Designing a minibinder against a putative methylated DNA-protein cysteine methyltransferase

The target was a putative methylated DNA-protein cysteine methyltransferase: MDGEELIDRVLLAADLVPRGRVVSYGDLAELVGTTARMVGRIMARHGHDVCWWRVVNASGHLPPALLGRAAPHWAEEGTRRNAAGTACRMSVALADLAALGERYRGELAAAGDGTR

The starting binder was: SSYESEQLFYIVYDLFDALVDAILNGKSDEVVEAIENQIVKKSNKEIFENLHFLFVDVVSEDKSISPKMKKKVFKVLKKVEKKFKKKMKRLGLN

Folding the sequences together gives this model.
Amino acid sequence: MDGEELIDRVLLAADLVPRGRVVSYGDLAELVGTTARMVGRIMARHGHDVCWWRVVNASGHLPPALLGRAAPHWAEEGTRRNAAGTACRMSVALADLAALGERYRGELAAAGDGTR
Amino acid sequence: SSYESEQLFYIVYDLFDALVDAILNGKSDEVVEAIENQIVKKSNKEIFENLHFLFVDVVSEDKSISPKMKKKVFKVLKKVEKKFKKKMKRLGLN
């Protein structure tokens, strides 16, 4: 898998996270077949065009400077947060990873079989 | 200014990435410390806080890094944070 394809796959997977749900960097990495460091790199450089507020760390946090921009999105989407409103409550906000995986694999199959 | 901030963000991003790689590849303390000092030198508060936070997380979630190496990386990330906070306090920037 070349680097441009890896970028596209990470962004596709992130974009498939349902409204009101989130995933961790490690969850996306496992789904796509890369590392959490690479997911973080791709989101930092290319994530501005996808729903980046749906990709958080394992404790439900984003980097501090992004909190002010993410909080309105979480509020609008009904994303469950901790009491302070500073992080997603992962126990309830985590996306269904099996369902996300099925959608992701379905989108990849459609893209790869366009010649038929 | 947006372009300048974005350019600086990526420069510091690559320094953090290089720092982690240097530790994982067993580079000398001198090499590691040189990268630490470059991070401190080039960072502003916003960029440092975002990238330090991000790298702690992505290293923590990386299954390919052994627990022993994670501990080593976290020790260095804490050290660079202490250096940066000293710089900000010295300059009167919080």
């Amino acid at each position: 898998m070349d680097g441009e394809e890896l970028i596209d796959r990470v962004l596709l997977a992130a974009d498939l996270v349902p409204r009101g749900r989130v995933v961790s960097y490690g969850d996306l990495a496992e789904l796509v077949g890369t590392t959490a460091r690479m997911v973080g790199r791709i989101m930092a450089r290319h994530g501005h065009d996808v729903c980046w507020w749906r990709v958080v760390n394992a404790s439900g946090h984003l980097p501090p400077a992004l909190l002010g921009r993410a909080a309105p999105h979480w509020a609008e989407e009904g994303t469950r947060r901790n009491a302070a409103g500073t992080a997603c409550r992962m126990s309830v906000a985590l996306a269904d990873l099996a369902a996300l995986g099925e959608r992701y694999r379905g989108e990849l199959a459609a893209a790869g079989d366009g010649t038929r | 200014s947006s372009y300048e901030s974005e350019q600086l963000f990526y420069i510091v991003y690559d320094l953090f990435d290089a720092l982690v790689d240097a530790i994982l590849n067993g580079k000398s303390d001198e090499v590691v410390e040189a990268i630490e000092n470059q991070i401190v030198k080039k960072s502003n508060k916003e960029i440092f806080e975002n990238l330090h936070f991000l790298f702690v997380d992505v290293v923590s979630e990386d299954k390919s890094i052994s627990p022993k190496m994670k501990k080593k990386v976290f020790k260095v990330l804490k050290k660079v944070e202490k250096k940066f906070k000293k710089k900000m306090k010295r300059l009167g920037l919080n």

All structures and binding outcomes described here were computed, and none was measured in an experiment.

Design 1. V20Y, in the binder's first helix, was predicted to improve binding over the starting design and became the incumbent, the best design so far. The valine had rested against target R37, whereas the tyrosine only grazed it. The binder shifted: its S5 gained a hydrogen bond to target R69 and its F9 reached target P63 and A65, while its L54 and L58-position valine left target Y25. The gain may therefore have come from the repositioning.

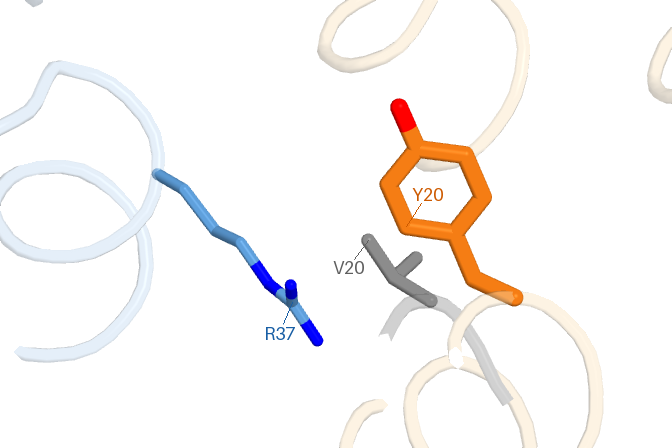
V20Y beside target R37, with the old side chain in gray, the new one in orange and the target in blue. These views use one predicted model apiece and draw its polar contacts as dashes; the text goes by what most predictions agree on, which may be fewer bonds.

Design 2. D57S/V58L, in helix 3, was predicted to bind better and became the incumbent. Serine kept the aspartate's hydrogen bond to target N57 without its charge. Where the valine had touched only target R37, the longer leucine also reached Y25 and A36. Binder E61 gained hydrogen bonds to target S24 and the Y25 backbone. Fuller packing plausibly helped, although the effects of the mutations could not be separated.

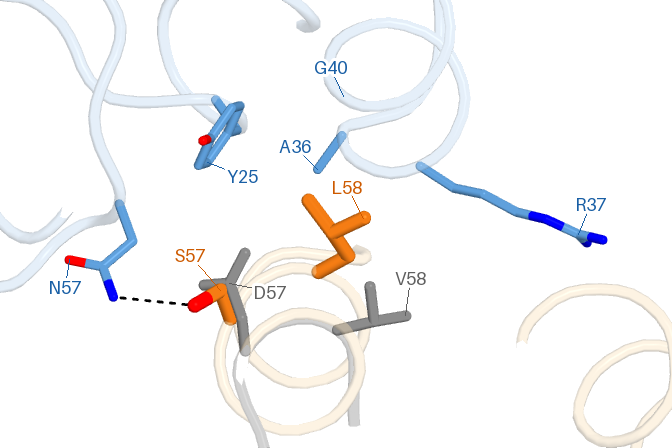
V58L and D57S with target Y25, A36, R37, G40 and N57.

Design 3. The pair K41E/N50S was predicted to be advantageous and was carried forward. Binder position 41, in helix 2, made no lasting target contact with either side chain. In helix 3, S50 retained the asparagine's hydrogen bond to the backbone of target A65 but gave up its packing against P64 and A65. Helix 1 traded the packing of F9 for polar contacts, including a hydrogen bond from Y10 to the target A44 backbone and a salt bridge from D14 to target R41. Either mutation could have been responsible.

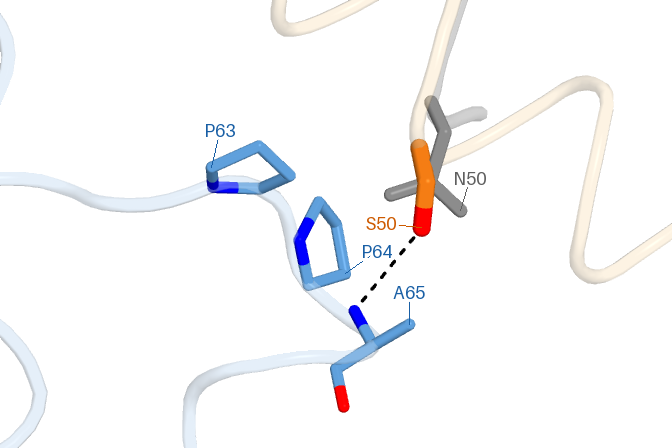
N50S near target P63, P64 and A65.

Design 4. Y20I/S57D was expected to be a much weaker binder, so the incumbent stayed. Isoleucine lay against target R37, as the tyrosine did in the incumbent, and aspartate preserved the hydrogen bond to target N57. These matching contacts did not explain the drop.

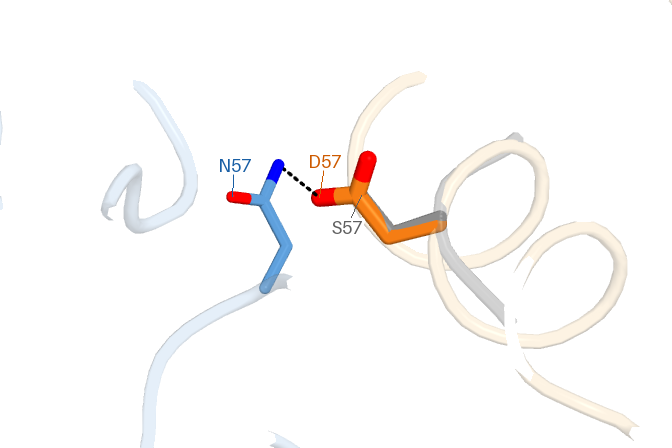
S57D next to target N57.

Design 5. Y13N/E49Q was predicted to impair binding severely and was discarded. In helix 1, Y13 had packed against target R41 and A44 and hydrogen-bonded to the backbone of G40 and R41. The short asparagine scarcely reached this surface, and binder D14 lost its salt bridge to target R41. Position 49, in helix 3, only brushed target P64 before and after, making the missing tyrosine the likelier cause.

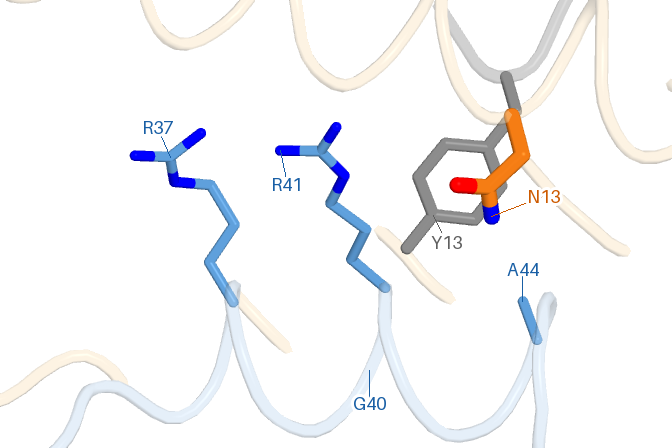
Y13N with target R37, G40, R41 and A44.

Design 6. With D14Q/S57H, the design was predicted to bind far worse, and it was not kept. Binder D14 had formed salt bridges with target R41 and R45, and S57 had hydrogen-bonded to target N57. The mutant could not be placed reliably on the target, so its contacts were unknown. Removing a charge beside the arginines, crowding N57 with a ring, or both may have been to blame.

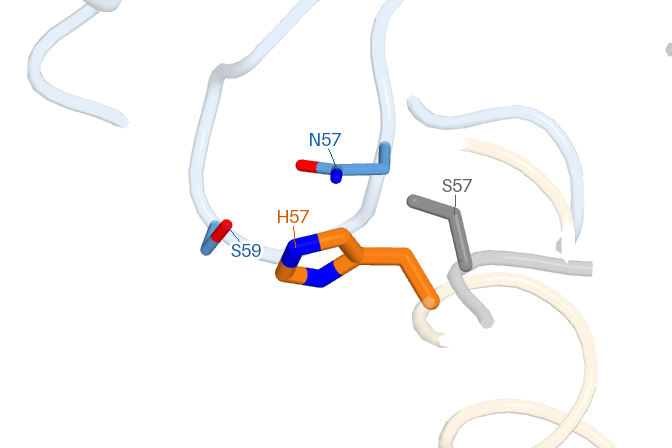
S57H beside target N57 and S59.

Design 7. D14Q/D17H was predicted to be highly damaging, leaving the incumbent in place. Between them, these helix 1 aspartates had paired with target R37, R41 and R45. Glutamine and histidine offered no negative charge, and no dependable binding geometry emerged. Since design 6 also carried D14Q, the acid at position 14 probably mattered, though it was never changed alone.

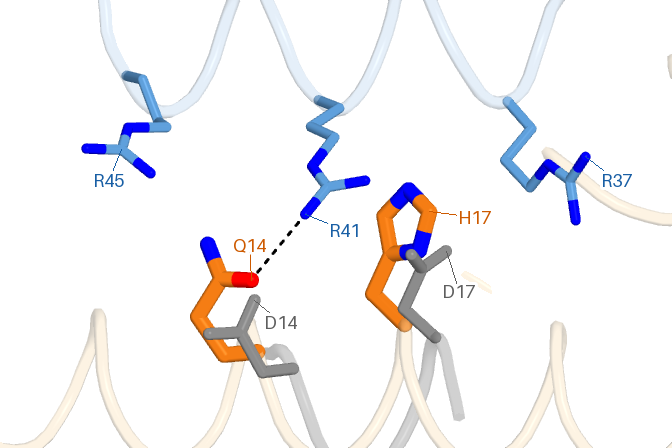
D17H and D14Q with target R37, R41 and R45.

Design 8. P67K was predicted to be tolerated, with binding essentially unchanged. Neither proline nor lysine at this helix 4 position engaged the target consistently, which fitted the neutral result. The incumbent kept its proline.

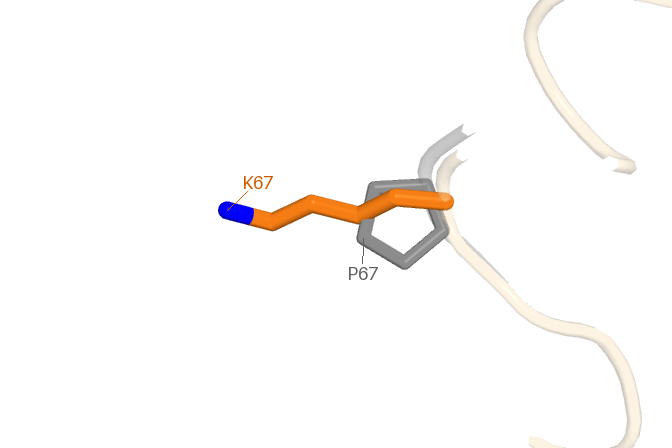
P67K, with no target residue near enough to be drawn.

Design 9. N44D, in a binder loop, was predicted to impair binding greatly and was dropped. Neither residue held a steady target contact, yet the interface rearranged. Binder Y13 lost its hold on target G40 and A44 and bonded to the R37 backbone, L54 left target Y25, and F9 gained some packing. The added charge may have acted indirectly, perhaps by altering the loop and the placement of the helices.

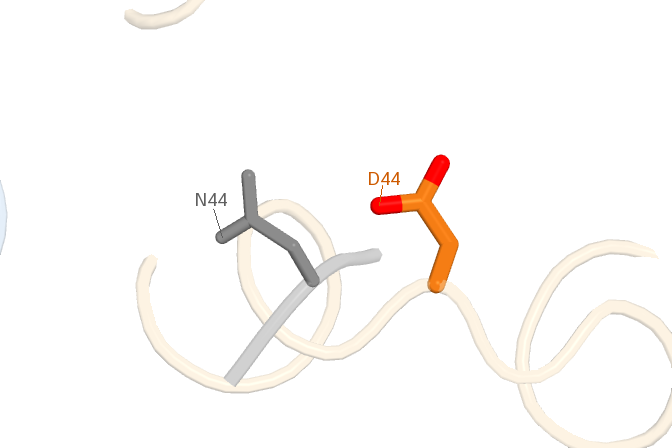
N44D, with the old binder laid onto the new pose and no target residue close enough to be drawn.

Design 10. A much weaker binder was expected from D21A/K63L, and neither mutation was retained. D21, in helix 1, had formed a salt bridge with target R37, and K63, in a loop, had done so with target E30. Alanine barely reached R37, and leucine made no persistent contact. Binder D17 also lost its backbone hydrogen bond to R37. The missing charge pairs offered a likely explanation, although their separate shares were unknown.

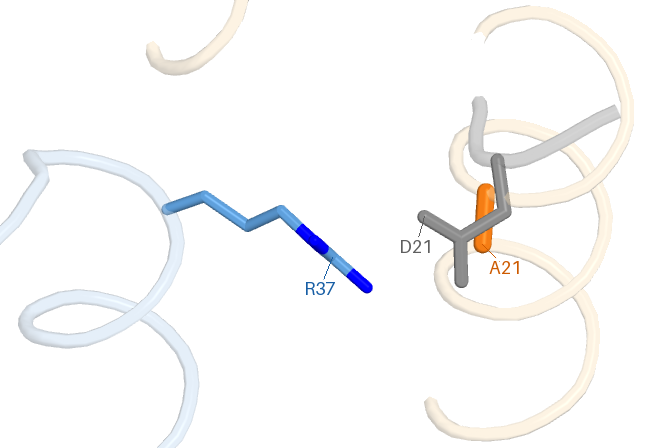
D21A beside target R37.

Design 11. D17E/Y20V was predicted to improve binding and became the incumbent. Binder D17 had bridged target R37 and R41, whereas the longer glutamate lay along R41 and paired with it alone. The restored valine touched R37, which gained a salt bridge from D62 in a binder loop. This redistribution of acids may have suited the arginines better, but neither mutation could be credited individually.

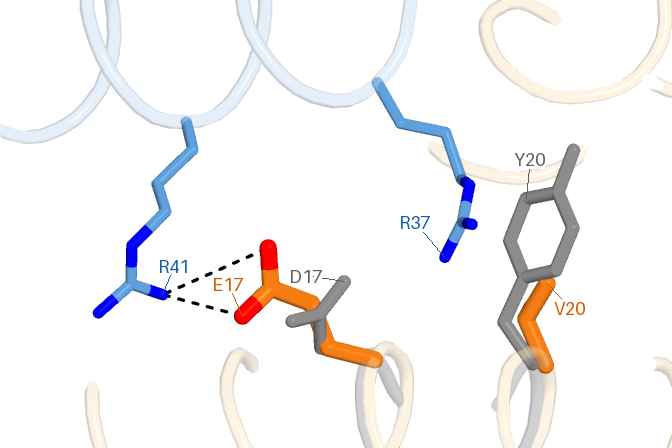
D17E and Y20V with target R37 and R41.

Design 12. Y13A/E61K was predicted to bind far worse and was set aside. In helix 3, E61 had hydrogen-bonded to target S24 and the backbone of Y25, G26 and A58. A carboxylate can accept such bonds from backbone amides, while a charged lysine cannot. Alanine also removed the Y13 ring from target R41 and A44. The modelled complex was too uncertain to assign new contacts, and either loss might have sufficed.

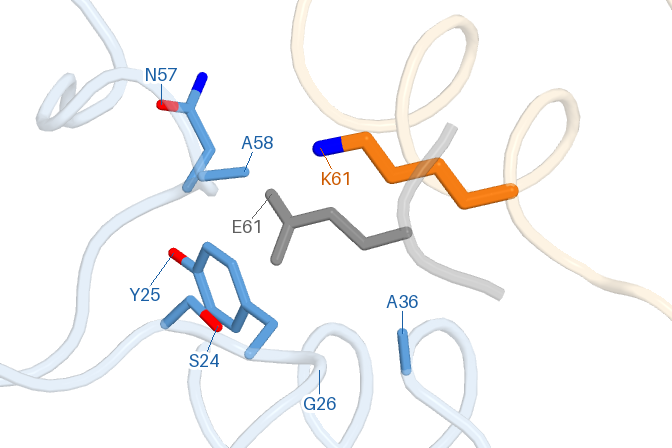
E61K among target S24, Y25, G26, A36, N57 and A58.

Design 13. The mutations Y10D/E17Y were predicted to be very damaging, and the incumbent stood. Aspartate at helix 1 position 10 gained a salt bridge with target R45 but lost the tyrosine's hydrogen bond to the A44 backbone. Tyrosine at position 17 leaned on target R37, abandoning the glutamate's pairing with R41. The new contacts apparently did not make up for the old ones.

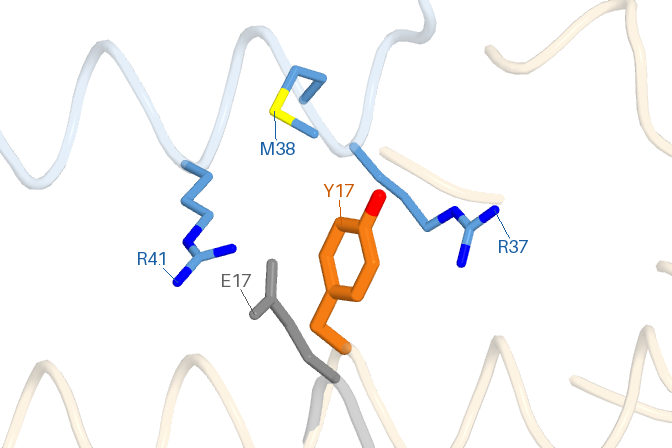
E17Y near target R37, M38 and R41.

Design 14. Y10D/Y13E was expected to give a far weaker binder and was not adopted. Both new acids formed salt bridges with target R45, but the tyrosines' hydrogen bonds to the backbone of target G40, R41 and A44 disappeared. Binder E17 also switched from target R41 to R37. Even on this arginine-rich surface, extra negative charge seemed a poor substitute for the tyrosines' shape and reach.

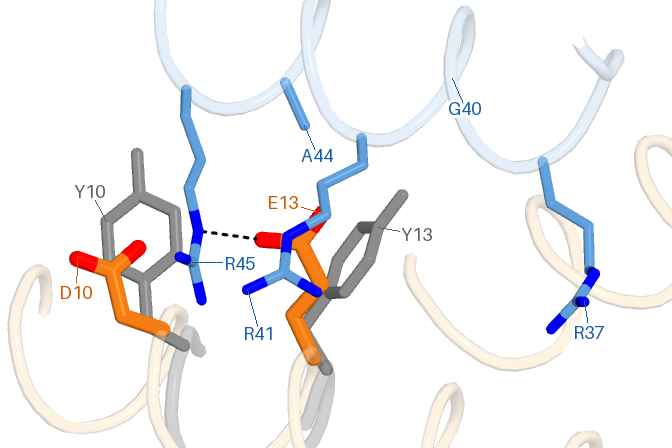
Y13E and Y10D with target R37, G40, R41, A44 and R45.

Design 15. L54F/E61D, in helix 3, was predicted to impair binding sharply and was rejected. Phenylalanine kept the leucine's contacts with target Y25 and P63 and added G40. Aspartate still bonded to the target A58 backbone but lost the glutamate's bonds to S24, Y25 and G26, suggesting that it was too short. Binder E46 and S50 also disengaged from target A65, so the bulkier ring may have disturbed the fit as well.

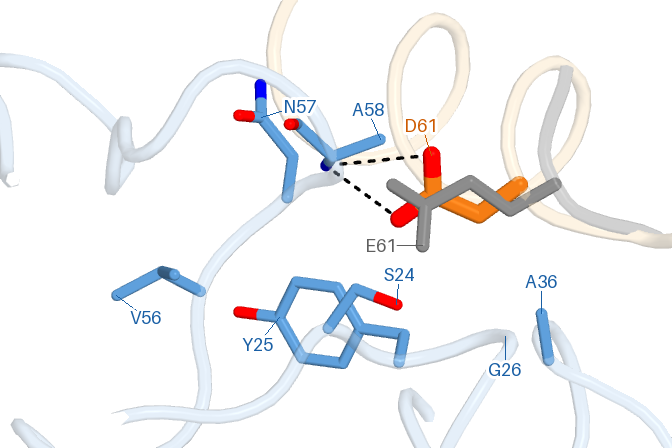
E61D among target S24, Y25, G26, A36, V56, N57 and A58.

Design 16. V20L/E46K was predicted to bind about as well as the incumbent, which was retained. Leucine touched target R37 as valine had, and position 46, in helix 3, stayed against target A65 despite the charge reversal. R37 lost its salt bridge with binder D62 but gained one with E17, possibly an even exchange.

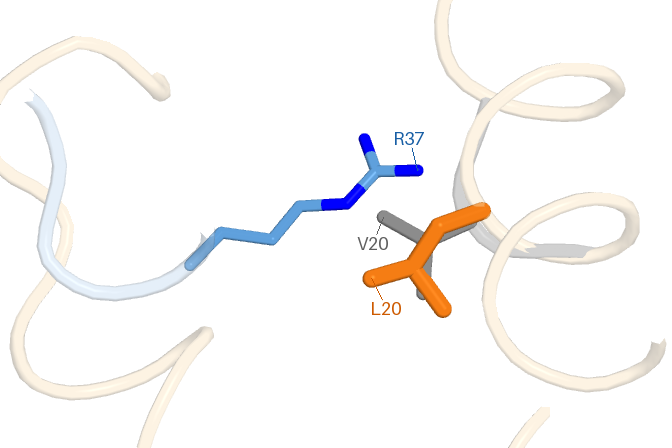
V20L next to target R37.

Design 17. Y13Q/D14E was predicted to be strongly damaging and was not carried forward. Glutamate preserved the salt bridges from position 14 to target R41 and R45, but glutamine only skimmed the surface that Y13 had held. Binder E17 moved from target R41 to R37, and D62 lost its pairing with R37. As in design 5, removal of the tyrosine was the more plausible cause.

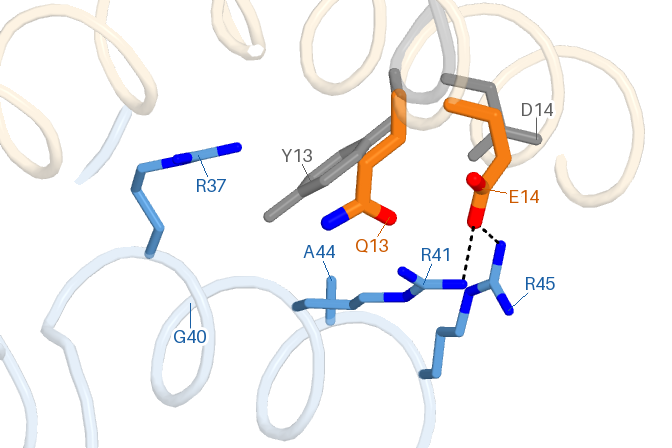
Y13Q and D14E with target R37, G40, R41, A44 and R45.

Design 11 was the best overall. It differed from the start by D17E/K41E/N50S/D57S/V58L, with position 20 back at valine, and was predicted to bind far better than the starting design through a confidently modelled interface.

Its sequence was: SSYESEQLFYIVYDLFEALVDAILNGKSDEVVEAIENQIVEKSNKEIFESLHFLFVSLVSEDKSISPKMKKKVFKVLKKVEKKFKKKMKRLGLN

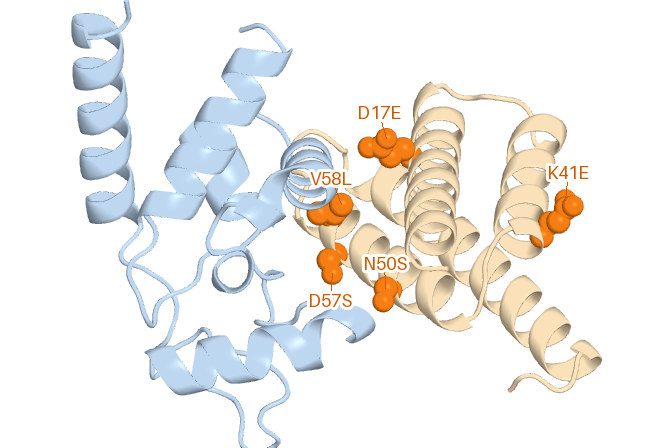
The final complex, with the target in pale blue, the binder in pale orange and the side chains that differ from the start as orange spheres.

Along binder helix 1, the predictions favored acids facing the target's arginines: D14 toward R41 and R45, E17 toward R41, and D21 toward R37, supported by D62 from a loop. They also favored tyrosines at positions 10 and 13, which combined packing with hydrogen bonds to the target backbone. Position 20 was more permissive, accommodating valine, leucine or tyrosine depending on the background.

Along helix 3, the favored binder had a glutamate at 61, long enough to reach target S24, Y25 and G26, and small hydrogen-bonding serines at 50 and 57, facing target A65 and N57. Binder F53 covered target H61 to P64, L54 and L58 supplied nonpolar packing around target Y25, and K63 in the following loop paired with target E30.

The predictions disfavored designs that replaced Y10 or Y13, removed the charge at binder positions 14, 17, 21 or 63, shortened E61 or reversed its charge, or exchanged S57 for aspartate or histidine. Those mutations all came in pairs, so each individual warning remained an inference. N44D alone was predicted to be highly damaging, which showed that a position without a steady target contact was not necessarily free to change.